# Mutations of an antibody Fv against a Clostridium HypC/HybG/HupF family chaperone

Target, a hydrogenase formation chaperone: MCLGVPLKVIKIHGKEAVGEINNITKKIRIDFVPNVQIGDFVMVHAGFALDVMEKEDANETIDILNQVMEKENEL

Starting Fv: VH: EVQLVESGGGLVQPGGSLRLSCAASGFTISIYATSWVRQAPGKGLEWVSVIFEYGNINYADSVKGRFTISRHNSKNTLYLQMNSLRAEDTAVYYCARGPDALDVWGQGTTVTVSS VL: DIVMTQSPSFLSASVGDRVTITCRASQGVNSEALAWYQQKPGKAPKLLIYAASTLQSGVPSRFSGSGSGTEFTLTISSLQPEDFATYYCQQLNAGTFLTFGQGTKLEIK

Backbone model:
Amino acid sequence: MCLGVPLKVIKIHGKEAVGEINNITKKIRIDFVPNVQIGDFVMVHAGFALDVMEKEDANETIDILNQVMEKENEL
Amino acid sequence: EVQLVESGGGLVQPGGSLRLSCAASGFTISIYATSWVRQAPGKGLEWVSVIFEYGNINYADSVKGRFTISRHNSKNTLYLQMNSLRAEDTAVYYCARGPDALDVWGQGTTVTVSS
Amino acid sequence: DIVMTQSPSFLSASVGDRVTITCRASQGVNSEALAWYQQKPGKAPKLLIYAASTLQSGVPSRFSGSGSGTEFTLTISSLQPEDFATYYCQQLNAGTFLTFGQGTKLEIK
């Protein structure tokens, strides 16, 4: 199951951007979300921002991802 | 069980319109990206359109401006509205779950565009 | 735009054979977005491999995927009667979004 990762867009340069989650930054492509702005949250699959999320939805997804990561560490 | 079931295919004249439906069961369609993929007789697979979890949409250049993907969340159903149909749109149309790893497919519905 | 070219386009083999199908991209592709599908006549495609090498749940372990950059392979270690089908690779790119290879038809010898 391919799980998307929510990132906050912190820099934009052409069709490339930098996204951030939990103080980790990643380079991403924004070809499919051309109207995205700095501060927006995007759902990322395979290095591409594929959708733009509302802030509340992104925070919920981040909370779920953090809970999953904690469970895996407790194994 | 997780299923997708397409319907609405048929025979239509060039320039005509047709609306395909894809009913999802065993999962909530709005939680996933969902795609339309078509296959012309004797040919390979061609991606047509996708709607993402939060409503972003993309189309293949060959259908852009003629086809409209949409989703009705309370009916758990994906749609493809096809306008200005051409002979080259003749294909089996599949709906499939995912943006890149298409892990659930319907059985397909056949669209034939012929005079 | 990225073109995905499969080789061979057609392959004849016997039960028990080891089969390798190659997918070449015209430019480097992200292996996280590389998938393989099996399709039997009159049926929908079935996902076999995603993220280049990850086996989909319920797919027999005789199937495996490998590769990175511009070249990816699907291997069937010991061909079974139910494996005769057409196989497609697929990737995601910035241009067309999803692109499939032209397919490889695997037939019984």

In the starting model, heavy CDR-H2 lay along the target strand carrying Leu50 and Asp51, and CDR-H3 met target His45 and Leu50. The light chain contacted the target loop residues Asp31, Phe32 and Ala46, as well as target Phe48. Residues are numbered sequentially along each chain, without an antibody numbering scheme. All structures and binding effects were computed rather than measured, and may be mistaken.

## Heavy N58Y and light L92G

Applied to the starting design, heavy N58Y with light L92G was predicted to disfavor binding, and the pair was dropped. Heavy Asn58 had grazed target Phe32, while light Leu92 had rested against target Phe48. The mutant could not be placed reliably. Either the added bulk of tyrosine or the loss of the leucine side chain could have been responsible.

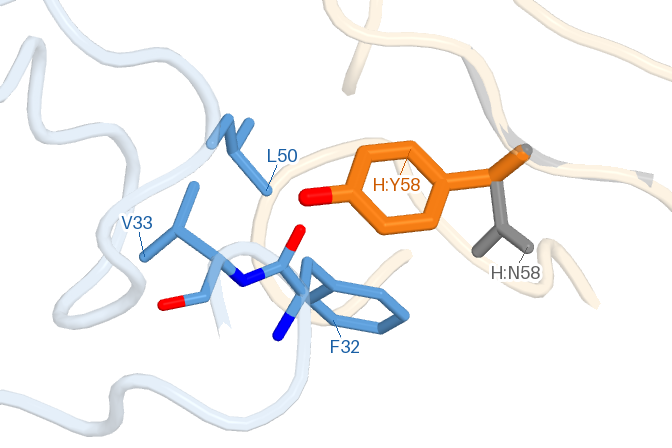
Heavy N58Y overlaid on the earlier pose near target Phe32, Val33 and Leu50, with the old side chain gray, the new one orange and target residues blue. Here and below, any dashes link polar atoms that lie close in one sampled model; the discussion ignores those that don't recur across predictions.

## Light A94E

For light A94E, the predicted result was worse binding, and the mutation was not kept. Light Ala94, in CDR-L3, had contacted target Asp31, and the mutant had no dependable pose. A longer, negatively charged side chain may have been repelled by that aspartate.

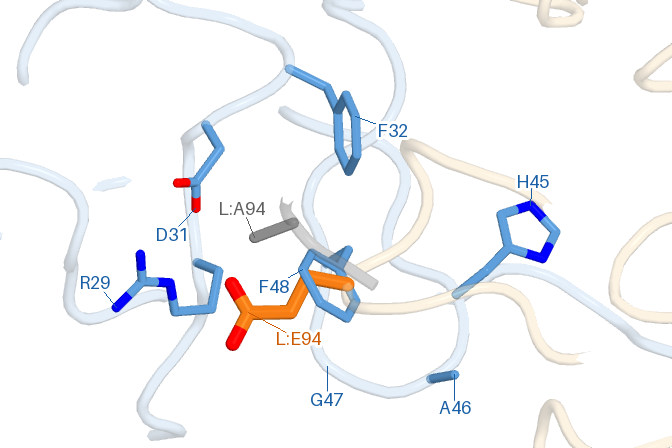
Light A94E overlaid on the earlier pose near target Asp31, Phe32 and Phe48.

## Heavy F52M

Next to the starting design, the heavy F52M mutant was predicted to bind better and became the running best. In CDR-H2, methionine touched target Leu50 and Asp51 just as phenylalanine had, so the contacts did not explain the gain. A flexible hydrophobic chain may have fitted the strand more closely than a rigid ring.

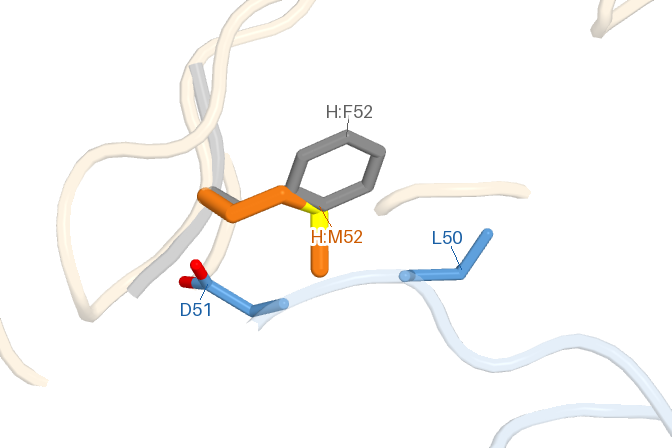
Heavy F52M beside target Leu50 and Asp51.

## Heavy M52A

Applied to the running best, heavy M52A was predicted to disfavor binding strongly, so methionine stayed. No reliable complex emerged. A lone methyl group was probably too short to cover target Leu50 and Asp51.

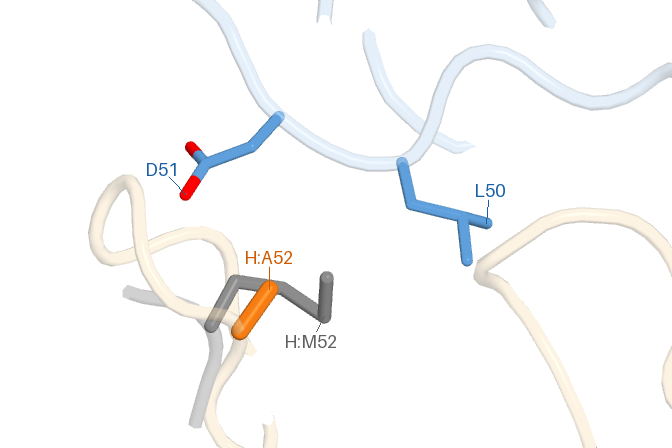
Heavy M52A overlaid on the earlier pose beside target Leu50 and Asp51.

## Light A33G

Light A33G was predicted to improve binding and was carried forward. This CDR-L1 position remained peripheral: alanine had brushed target Ala46, and glycine brushed both it and target His45. Elsewhere, heavy Tyr32 reached target Met1, heavy Tyr54 reached target Glu54, and a backbone hydrogen bond to target Asp51 shifted from heavy Gly55 to heavy Glu53. Light Asn30 lost its bond to target Ala46, and light Ala94 left target Asp31. Glycine's flexibility may have let the interface settle differently.

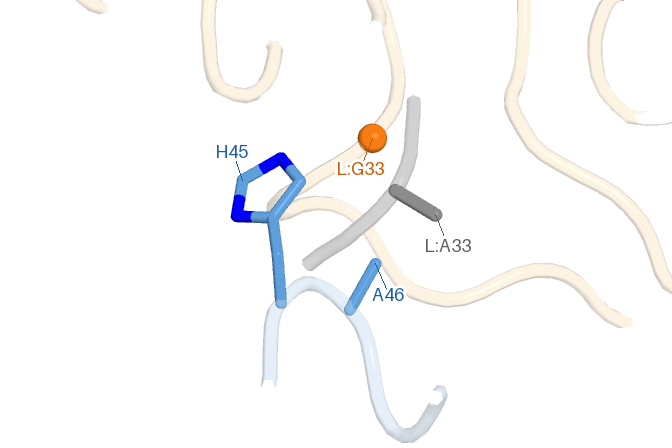
Light A33G near target His45 and Ala46.

## Heavy D100F

Next to the running best, the heavy D100F mutant was predicted to bind far worse and was discarded. Heavy Asp100, in CDR-H3, had hydrogen-bonded to target His45. Phenylalanine lay against target His45 and Leu50 but could not supply that bond. Heavy Glu53 and Tyr54 also lost bonds to target Asp51 and Asp57, respectively, and heavy Tyr54 left target Glu54. Hydrophobic contact apparently could not replace the histidine's polar partner.

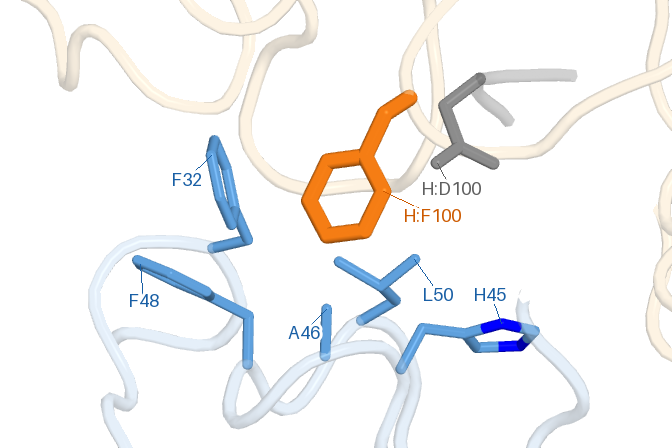
Heavy D100F among target His45, Phe48 and Leu50.

## Light E32D

Applied to the running best, light E32D was computed to be roughly binding-neutral, and glutamate was retained. Light Glu32, in CDR-L1, had hydrogen-bonded to the backbone of target Ala46. The shorter aspartate still touched that residue but instead bonded through its own backbone to target His45, perhaps an even exchange.

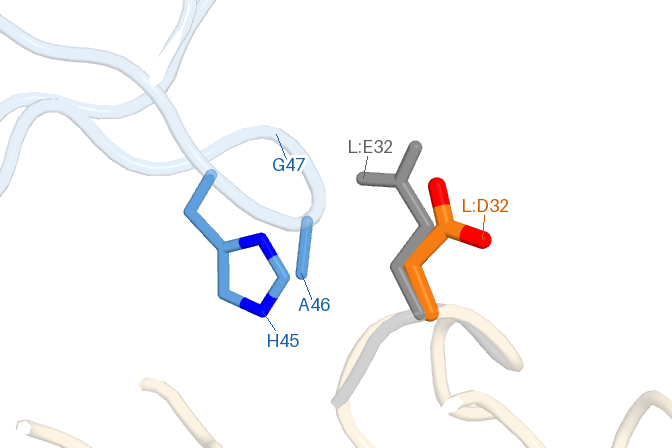
Light E32D beside target His45, Ala46 and Gly47.

## Heavy Y54A and light N93Y

For heavy Y54A with light N93Y, the predicted result was much worse binding, and neither was kept. Heavy Tyr54 had spanned target Asp51, Met53, Glu54 and Asp57, with hydrogen bonds to both aspartates. Light Asn93 had only skimmed target Phe32 and Phe48. The mutant's placement was uncertain. Losing the broad aromatic contact was a plausible cause, but crowding by the new tyrosine could not be excluded.

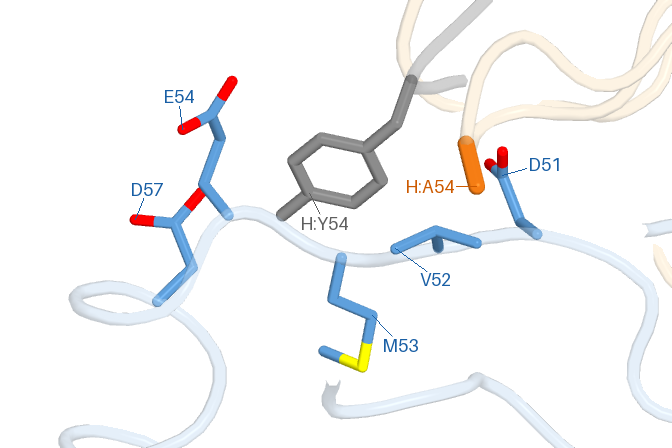
Heavy Y54A overlaid on the earlier pose near target Asp51, Met53, Glu54 and Asp57.

## Heavy N58L

Next to the running best, the heavy N58L mutant was predicted to bind better and replaced it. Both side chains contacted target Phe32, but nonpolar leucine probably suited the ring better than a polar amide did. Light Asn30 regained its bond to the backbone of target Ala46. Meanwhile, heavy Tyr54 lost its contact with target Glu54 and its bond to target Asp57, and light Phe97 left target Leu50.

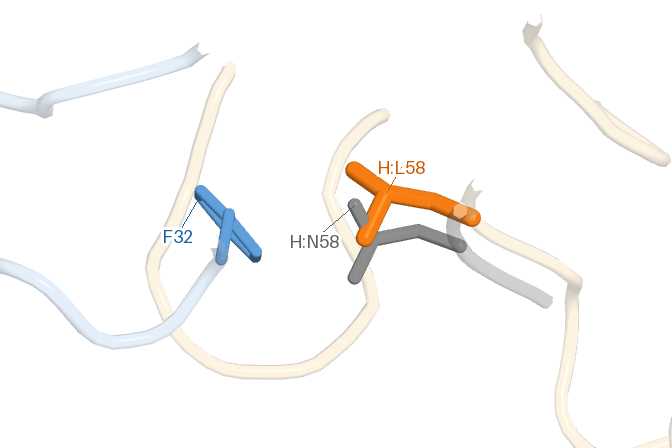
Heavy N58L beside target Phe32.

## Light F97P

Applied to the running best, light F97P was predicted to disfavor binding strongly and was dropped. Proline preserved this CDR-L3 position's contact with target Phe32, and heavy Tyr54 even gained contacts with target Val52 and Glu54 and a bond to target Asp57. These changes did not explain the decline. Proline may have offered too little surface or distorted the loop.

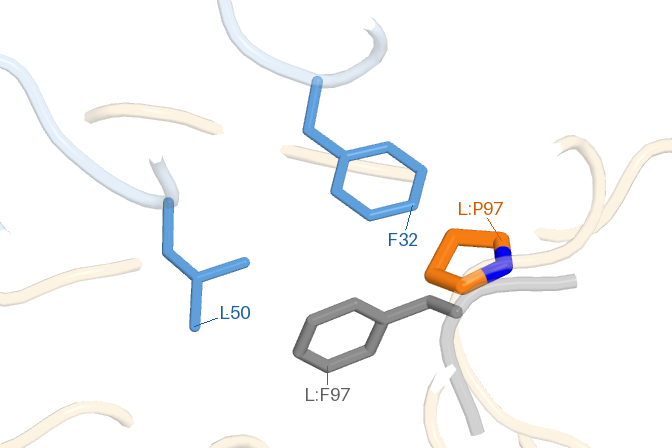
Light F97P near target Phe32 and Leu50.

## Light N30G

Light N30G was computed to weaken binding greatly, so asparagine stayed. Light Asn30, in CDR-L1, had nestled against target Ala46 and hydrogen-bonded to its backbone. The mutant gave no trustworthy pose, possibly because glycine removed that side-chain support and loosened the loop.

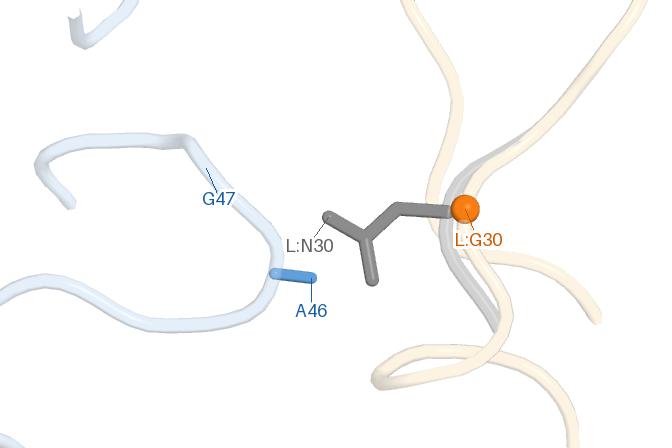
Light N30G overlaid on the earlier pose near target Ala46 and Gly47.

## Light F97I

Next to the running best, the light F97I mutant was predicted to bind worse and was set aside. Isoleucine still met target Phe32, and heavy Tyr54 made the same gains as with proline. The milder penalty suggested that a sizeable hydrophobic side chain partly substituted for an aromatic ring.

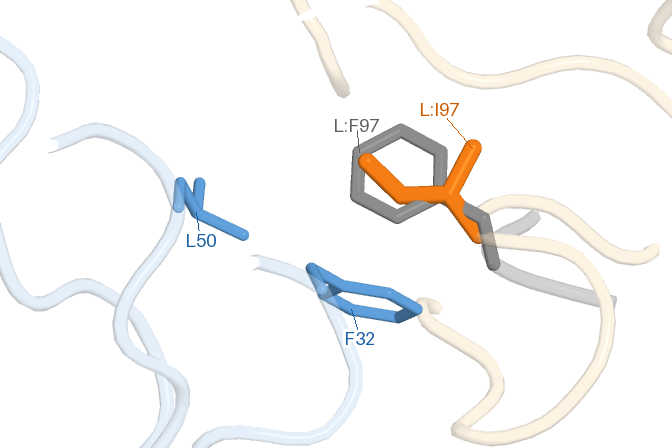
Light F97I near target Phe32 and Leu50.

## Heavy M52V

Applied to the running best, heavy M52V was computed to disfavor binding sharply and was not adopted. Valine touched target Phe32 instead of Leu50 and Asp51, and heavy Glu53 lost its backbone bond to target Asp51. Like alanine, valine seemed to lack the reach that methionine and phenylalanine shared.

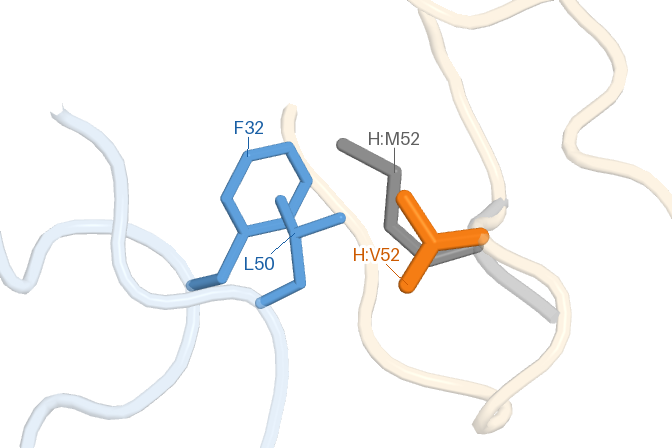
Heavy M52V near target Phe32 and Leu50, with the earlier binder overlaid on the new pose.

## Heavy E53R and heavy A101P

For heavy E53R with heavy A101P, the predicted result was better binding, and both were carried forward. At heavy position 53, arginine kept the backbone bond to target Asp51 and added a salt bridge to target Asp57. In CDR-H3, heavy Ala101 had touched target Met1, whereas proline made no lasting contact. Heavy Tyr54 gained contacts with target Val52 and Glu54 and a bond to target Asp57. Charge reversal probably suited this acidic patch and proline may have stiffened its loop, but neither mutation was tested alone.

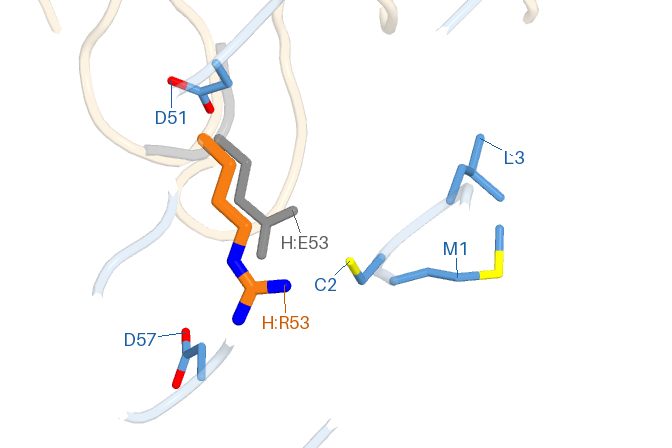
Heavy E53R near target Asp51 and Asp57.

## Heavy Y54W and heavy L58I

Next to the running best, the mutant with heavy Y54W and heavy L58I was predicted to bind about equally well and was not kept. Tryptophan retained tyrosine's hydrogen bonds and most of its contacts, exchanging target Val52 for Met43. Isoleucine, like leucine, met target Phe32. Light Phe97 reached target Leu50, but heavy Arg53 lost its salt bridge. Gains and losses may have cancelled.

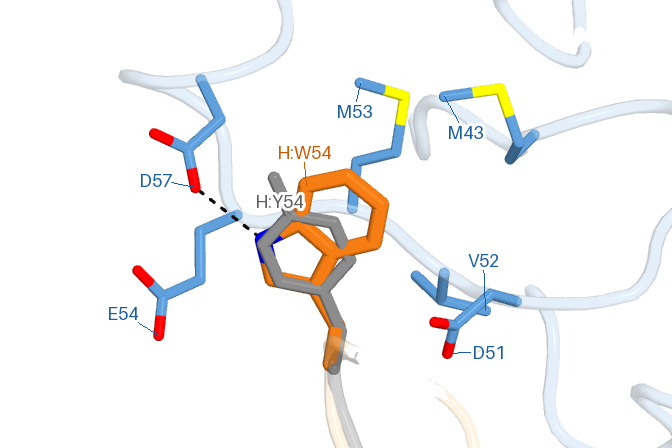
Heavy Y54W near target Met43, Asp51, Met53, Glu54 and Asp57.

## Final design

The best design carried heavy F52M, E53R, N58L and A101P with light A33G. Its interface was modelled confidently, and it was predicted to bind far better than the starting Fv.

Final Fv: VH: EVQLVESGGGLVQPGGSLRLSCAASGFTISIYATSWVRQAPGKGLEWVSVIMRYGNILYADSVKGRFTISRHNSKNTLYLQMNSLRAEDTAVYYCARGPDPLDVWGQGTTVTVSS VL: DIVMTQSPSFLSASVGDRVTITCRASQGVNSEGLAWYQQKPGKAPKLLIYAASTLQSGVPSRFSGSGSGTEFTLTISSLQPEDFATYYCQQLNAGTFLTFGQGTKLEIK

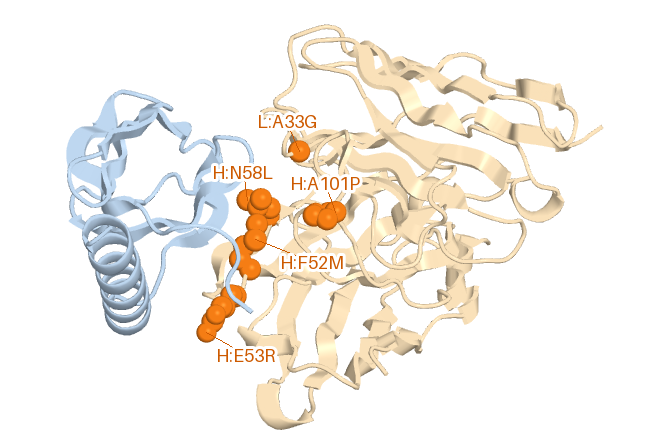
The final complex, with the target pale blue, the binder pale orange and side chains that differ from the start shown as orange spheres.

## What the predictions favored

Along the target strand at Leu50 and Asp51, the predictions favored a long, flexible hydrophobic residue at heavy 52. Heavy Arg53, Tyr54 and Asn56 supplied hydrogen bonds to this region. The acidic stretch extending to target Asp57 accommodated a large aromatic residue at heavy 54 and a positive charge at heavy 53, although both were assessed only in paired mutations.

Target Phe32 was best served by leucine at heavy 58 and phenylalanine at light 97, while light Leu92 and Ala94 covered target Phe48. Target His45 and Ala46 called for polar partners: aspartate at heavy 100, asparagine at light 30 and either acidic residue at light 32, with glycine preferred to alanine at light 33.

The predictions argued against short side chains at heavy 52, glutamate at light 94 near target Asp31, proline or isoleucine at light 97, and removal of the hydrogen-bonding side chains at heavy 100 and light 30.